Q: What surface does this minibinder cover on its target, an OsmC family protein from Actinomycetes?

Target: MSVESSMRSVHLVRTGPQEYRAENPRGGVIAFGEGQNTDFTPVELLLVALGGCNALTLEALTKRAEPTRFDIAVEGQKRERPGGGTTLDDLVVTIDITFPHDEDGRAMAERVPSAMEKSHQLCTVSQTIESASPVRVVQVRTSQE

Starting binder: SNFSSEELFDYIMDFFKEVFGDNYEKYFKEFLRENGFKDEKEFREALKDKDEDDAYYDFVNFAKASGGAKRFDF

Predicted complex (target, then binder):
């Protein structure tokens, strides 16, 4: 197993009160905040990551056919933790996919139930949530002006 | 699709080239080792009993676990 280029990173910059911009190493940019106006929130971005990971995995496992419709819904229940704070529980990814009416489309549609089971195992985001990967928050430097 | 085992081998090797680039042979050797194949000949023999979808699944599974892959970062 190769460990080359295994790091994944993003950089966030505060652009105003409760407003942030995130960039990836390839020049991609998204904005988010606390949900004011139409902004996504950190919780919603987690849901997007979970749905996207499973959708891309399913797409890979059904690649012989191009879906004519592919809709994903992701839901979770915010719950209070004993001792304070909240988590997002009861996460559900619902996939609604339609394939062309031809031989490859039929074959891929028949493969979806098995692929969905495998998708959960193959999805890095799902596995990260399921494994309860530890998170370390560190403060590197604080200053005043 | 109905690939001969030779066509299926070429199909999978095209993915190795696409996903790993010029270093694809290094990663193909790692794939062989990780999947218990002694050499390329043994892998080609195993492909006689695999369909396209299952062979591709094995490739994707390897690529997702490899730090050198240029795709499948999900």
């Amino acid at each position: 197993m190769s460990v080359e280029s295994s790091m994944r990173s993003v950089h966030l910059v505060r652009t105003g009160p409760q407003e942030y911009r995130a960039e990836n190493p390839r020049g991609g940019v998204i904005a988010f905040g606390e949900g004011q106006n139409t902004d996504f929130t950190p919780v919603e971005l987690l849901l997007v990551a979970l749905g996207g990971c499973n959708a891309l995995t399913l797409e890979a496992l059904t690649k012989r056919a191009e879906p004519t419709r592919f809709d994903i819904a992701v839901e979770g229940q915010k719950r209070e933790r004993p001792g304070g704070g909240t988590t997002l529980d009861d996460l559900v990814v619902t996939i609604d996919i339609t394939f062309p009416h031809d031989e490859d489309g039929r074959a891929m549609a028949e493969r979806v139930p098995s692929a969905m089971e495998k998708s959960h195992q193959l999805c890095t985001v799902s596995q990260t949530i399921e494994s309860a990967s530890p998170v370390r928050v560190v403060q590197v430097r604080t200053s005043q002006e | 699709s109905n690939f001969s085992s030779e066509e299926l081998f070429d199909y999978i090797m095209d993915f190795f080239k696409e996903v790993f680039g010029d270093n694809y042979e290094k990663y193909f050797k790692e794939f062989l080792r990780e999947n218990g194949f002694k050499d390329e000949k043994e892998f080609r023999e195993a492909l006689k009993d695999k369909d396209e979808d299952d062979a591709y699944y094995d490739f994707v599974n390897f690529a997702k676990a490899s730090g050198g892959a240029k795709r499948f970062d999900f």

A: A mostly helical one, where the target's basic K63, R64, R111 and K118 accompany nonpolar residues such as L56 and L122. The binder meets it with helices 1 and 4 and its C-terminal tail. All structures and binding effects here are computed from models, not measured.

Q: The starting design is our template. What does K26R do, at a helix 2 position with no lasting target contact?

A: The modelled interface is essentially unchanged, and the template stays. Arginine finds no steady partner either.

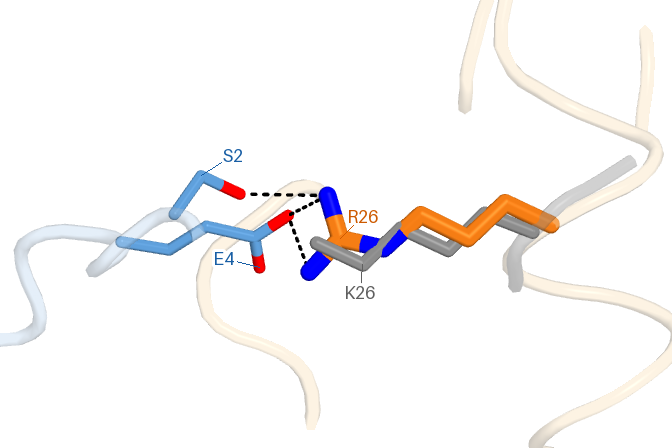
K26R is shown with target S2 and E4, with the old side chain gray, the new orange and target residues blue. These views use one predicted model apiece and draw its polar contacts as dashes; the description keeps to bonds found in a majority of the models.

Q: Binder Y56, in helix 4, lies against target K63. What about Y56S?

A: The modelled interface improves, and this mutant becomes the template. Serine only grazes target L61, but the binder shifts, bringing its F3 and Y11 against target R64 and its F15 against target A60. That packing may outweigh the polar links lost to target K63, R64 and R111.

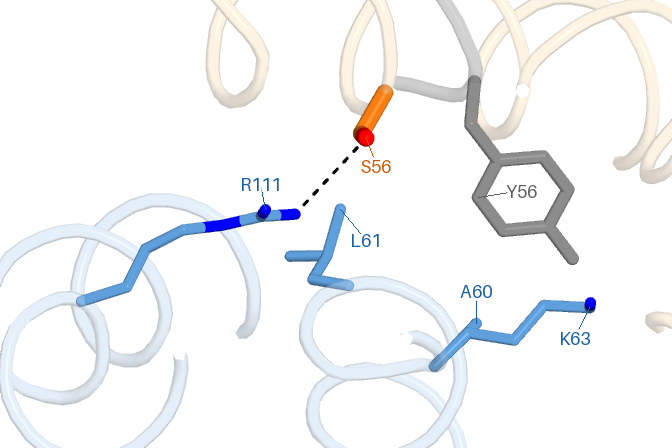
Y56S is shown with target A60, L61, K63 and R111.

Q: And S1Q/D54K? Binder S1 hydrogen-bonds to target R64 and E103, while D54 brushes target K118.

A: The calculation strongly disfavors it and finds no reliable placement. Lysine may be repelled by this basic surface, though glutamine could also contribute.

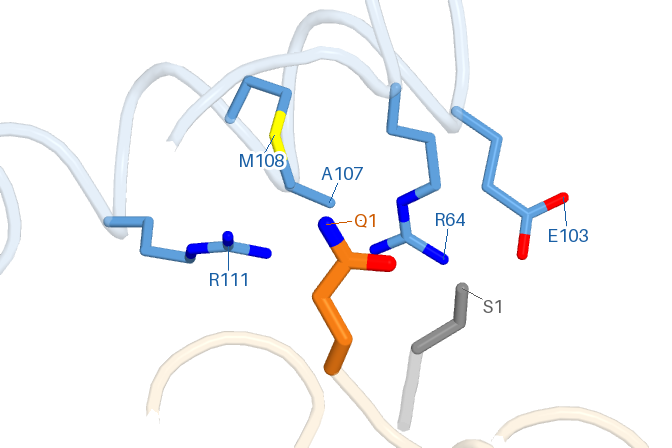
S1Q is overlaid on the earlier pose, with target R64, E103, A107, M108 and R111.

Q: Y57F removes a hydroxyl from a helix 4 ring resting on target K118 and L122. Does that matter?

A: Predicted affinity is about level, so Y57 stays. Phenylalanine keeps those contacts and adds target Q121, suggesting the hydroxyl is dispensable.

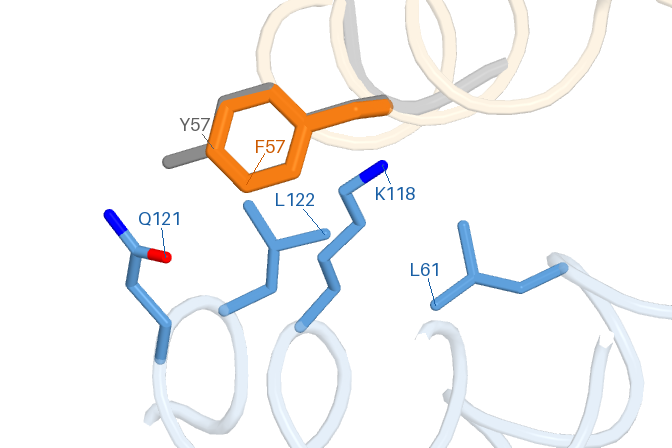
Y57F is shown with target L61, K118, Q121 and L122.

Q: In the binder's tail, D73 pairs with target R8, while F74 touches target C53, L56 and T57 and bonds to the T124 backbone. What of D73W/F74V?

A: It is expected to reduce affinity, and its pose is uncertain. Losing the charge pair, shortening the terminal side chain, or both could be responsible.

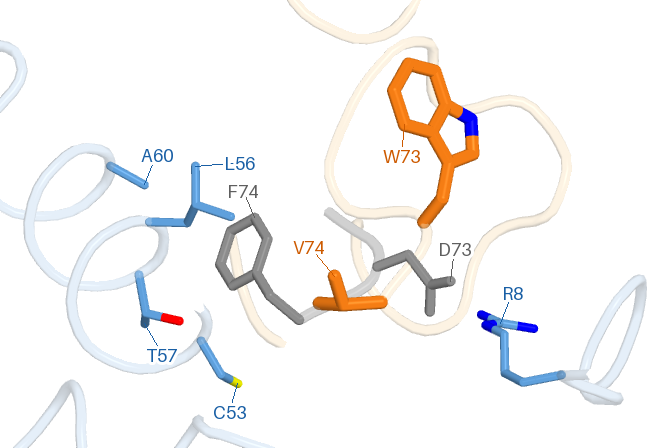
D73W/F74V is shown with target R8, C53, L56, T57 and A60.

Q: How about F3L/D53V? Binder F3 leans on target R64, and D53 forms salt bridges with target R111 and K118 and a hydrogen bond with S114.

A: The modelled interface improves greatly, making this the template. Leucine still meets target R64, valine packs against target R111 and A115, and binder D51 picks up a salt bridge to R111. A small nonpolar group plausibly suits the patch by A115, but neither change is isolated.

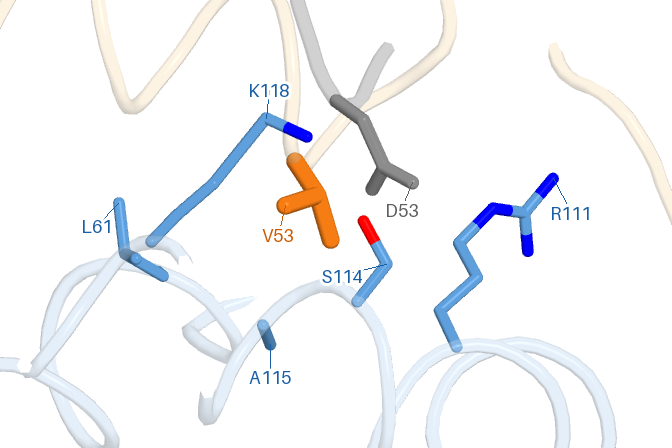
D53V is shown with target L61, R111, S114, A115 and K118.

Q: Y57Q/K64H alters the ring on target K118 and L122, and a helix 4 lysine that hydrogen-bonds to target T124 and the L122 backbone. What follows?

A: This mutant is disfavored by the calculation. Glutamine keeps the ring's partners, but histidine misses T124, and binder N61 leaves L122. Looser coverage of that leucine may be the cost.

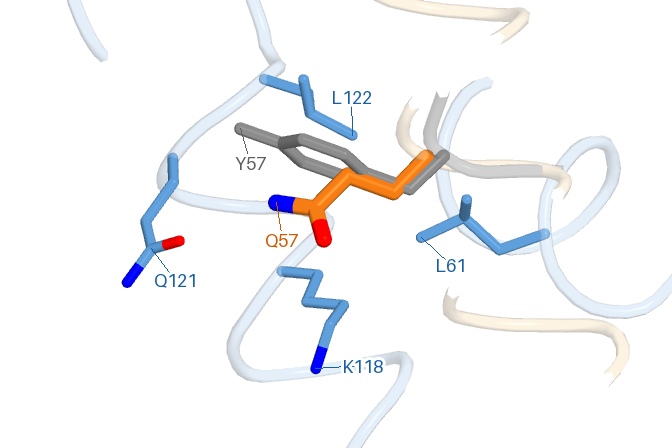
Y57Q is shown with target L61, K118, Q121 and L122.

Q: Binder S1 contacts target R64 and E103, and S56 now rests on target L61. What does S1N/S56T give?

A: The modelled interface deteriorates. Threonine stays on L61, but asparagine only skims target R64 and R111, and packing elsewhere on target A60, M108 and R111 disappears. Either change might disturb the fit.

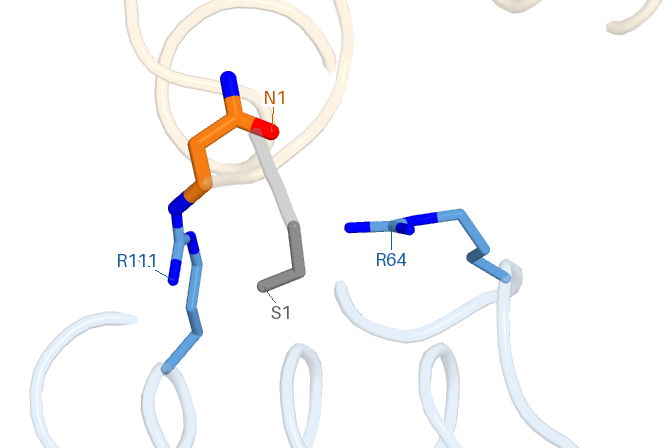
S1N is shown with target R64 and R111, the old binder overlaid on the new pose.

Q: S1A/E52H changes that same first serine and a helix 4 glutamate salt-bridged to target R64 and R111. How does it fare?

A: It is expected to reduce affinity sharply. Histidine still touches target R64 and M108 but forms no salt bridges, alanine loses target E103, and binder Y11 leaves R64. Lost charge pairing is a likely contributor.

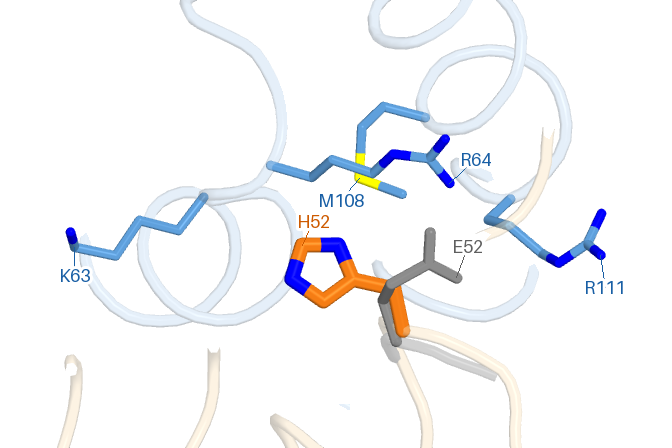
E52H is shown with target K63, R64, M108 and R111.

Q: And Y11Q/F72K? In helix 1, Y11 packs against target R64 and bonds to its backbone; in the tail, F72 covers target A60.

A: The pair is heavily disfavored by the calculation, with no dependable pose. Replacing aromatic rings with flexible polar groups probably removes useful packing at one or both sites.

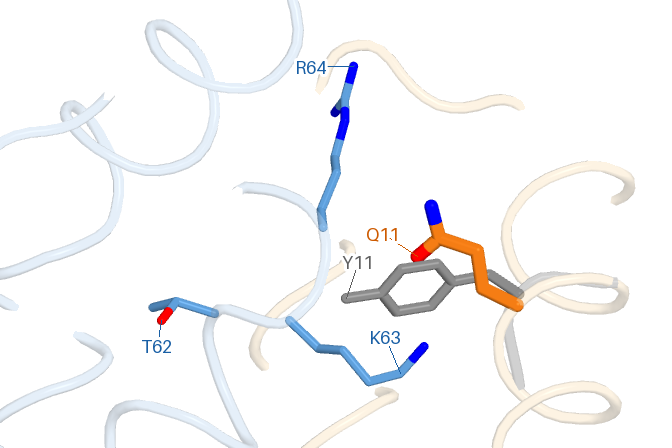
Y11Q is overlaid on the earlier pose, with target T62, K63 and R64.

Q: Binder E18 just reaches target K63, and D73 pairs with target R8. What happens with E18A/D73N?

A: The calculation has no real preference, so the template stays. Alanine has no steady partner, while asparagine makes a backbone hydrogen bond to R8. The tail's salt bridge appears replaceable.

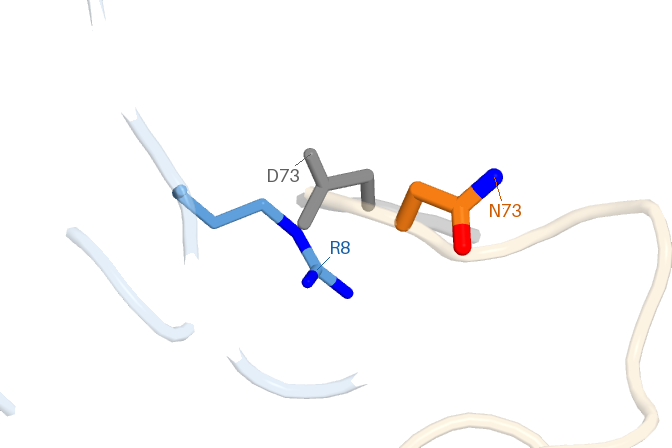
D73N is shown with target R8.

Q: What about S56Y/F74L? Binder S56 sits on target L61, and F74 on target C53, L56 and T57.

A: It is expected to enhance affinity and becomes the template. Tyrosine spans target L61 and K63, while leucine packs against target L56 and adds a backbone-to-backbone bond with T124. Since serine is favored over tyrosine in the starting design, either leucine supplies the gain or tyrosine suits the altered surroundings; the pair cannot tell us which.

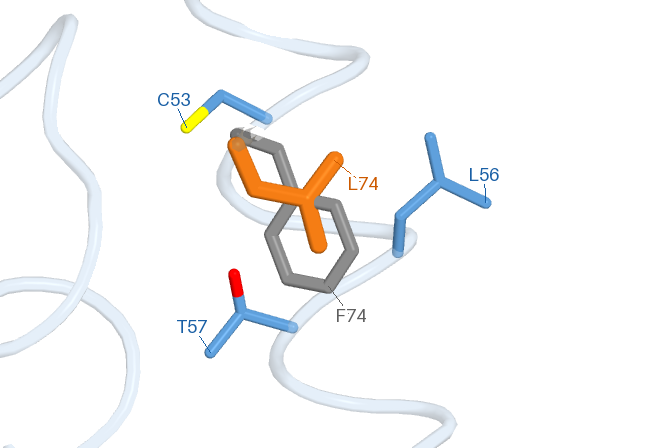
F74L is shown with target C53, L56 and T57.

Q: D54Y/Y56E replaces that tyrosine on target L61 and K63, plus an aspartate now paired with target K118. What is predicted?

A: The modelled interface deteriorates severely, leaving no trustworthy pose. The changes probably sacrifice both a salt bridge and aromatic packing.

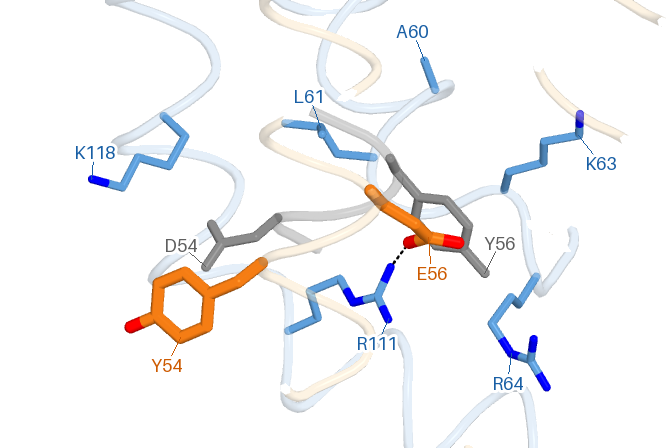
D54Y/Y56E is shown with target A60, L61, K63, R64, R111 and K118.

Q: Binder E52 bridges target R64 and R111, and N61 touches target L122. How does E52T/N61L do?

A: A large reduction in affinity is expected, and the binder cannot be placed with confidence. Removing the acid between the arginines is again a suspect, though N61L may share the blame.

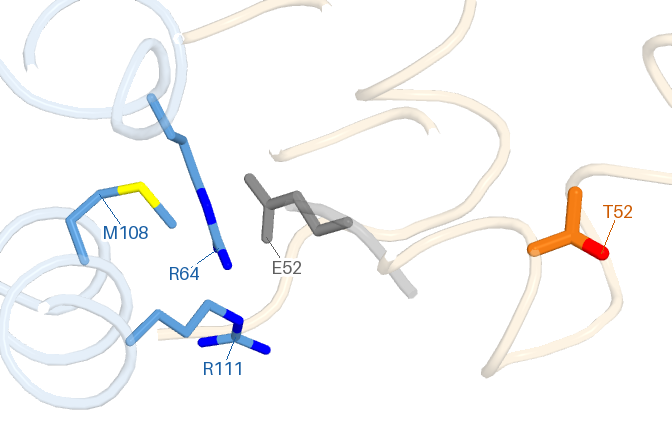
E52T is overlaid on the earlier pose, with target R64, M108 and R111.

Q: And F15W/D51Y? F15, in helix 1, lies on target A60 and K63, while loop residue D51 now pairs with target K118.

A: The calculation strongly disfavors this mutant and leaves its position unresolved. Tryptophan may be too bulky, and tyrosine cannot replace the negative charge.

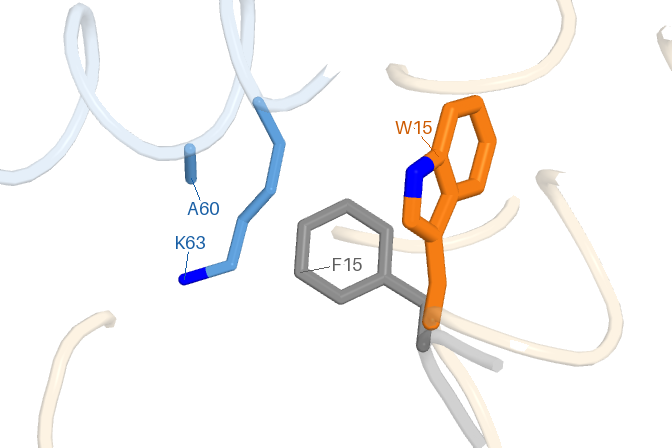
F15W is shown with target A60 and K63.

Q: Binder V53 nestles against target R111 and A115. What does V53W do alone?

A: The modelled interface deteriorates markedly. Tryptophan trades A115 for target M108, and target R111 loses its links to binder N2 and E52. The large ring seems to disrupt the network around that arginine.

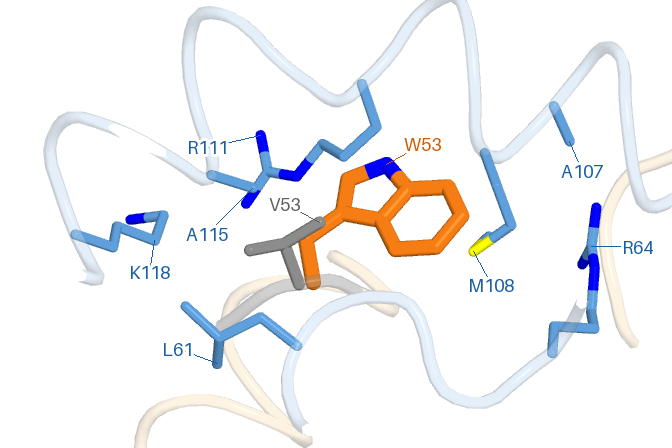
V53W is shown with target L61, R64, A107, M108, R111, A115 and K118.

Q: What of L3I/Y56V, where binder L3 meets target R64 and Y56 covers target L61 and K63?

A: It is expected to reduce affinity substantially. Isoleucine keeps R64, but valine reaches only L61, and binder E52 loses its bridge to target R111. Shortness alone is a doubtful explanation, given serine's earlier result; branching near the backbone at either position might matter.

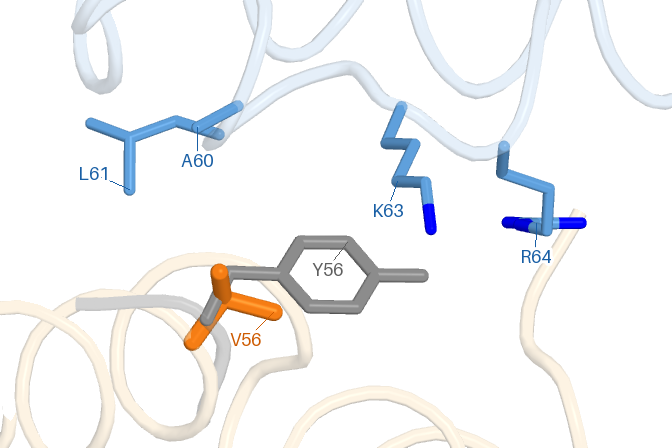
Y56V is shown with target A60, L61, K63 and R64.

Q: And D54W, at the aspartate salt-bridged to target K118?

A: It is strongly disfavored by the calculation. Tryptophan lies against K118, but the binder shifts, breaking the bridge from its E52 to target R111 and the backbone-to-backbone bond from its L74 to target T124. Lost charge, added bulk or both may explain it.

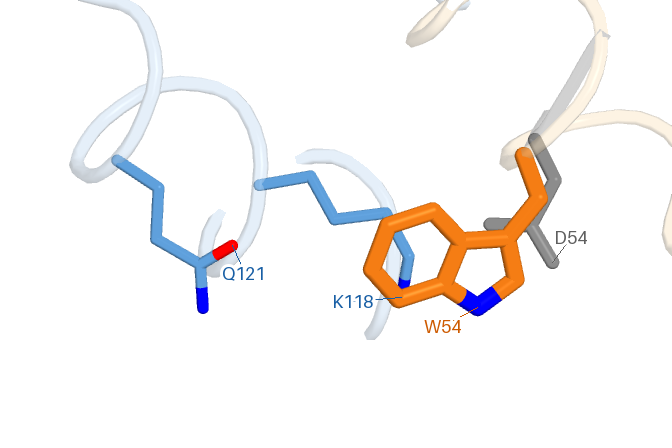
D54W is shown with target K118 and Q121.

Q: Which design ranks highest overall?

A: The template carrying F3L/D53V/F74L, with position 56 back at tyrosine. The calculation greatly favors it over the start, and its interface is confidently predicted.

Its sequence: SNLSSEELFDYIMDFFKEVFGDNYEKYFKEFLRENGFKDEKEFREALKDKDEVDAYYDFVNFAKASGGAKRFDL

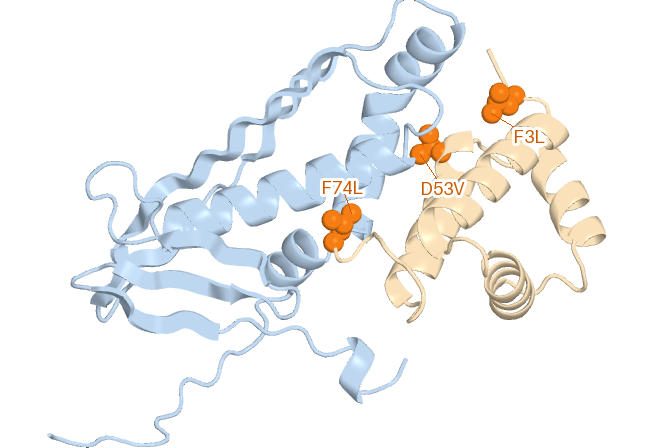
The final complex has the target in pale blue, the binder in pale orange and side chains differing from the start as orange spheres.

Q: So what does this target want from a binder?

A: The predictions favor acids facing its basic residues: binder E52 between target R64 and R111, and binder D51 and D54 beside target K118. Position 53 is an exception, where the best design sets a compact valine against target A115.

They also favor packing around those charges: binder L3, Y11, F15 and F72 along target A60, K63 and R64, and an aromatic ring at binder 57 over target L122. Binder K64 and the backbone of L74 hydrogen-bond to target T124, with the leucine side chain on target L56. Binder 56 takes serine or tyrosine depending on context, while 18, 26 and the charge at 73 look tolerant.

The calculation argues against tryptophan at binder 53 or 54. Replacing binder S1, neutralizing E52 or making the aromatic positions polar also looks unfavorable, though that evidence comes from paired changes.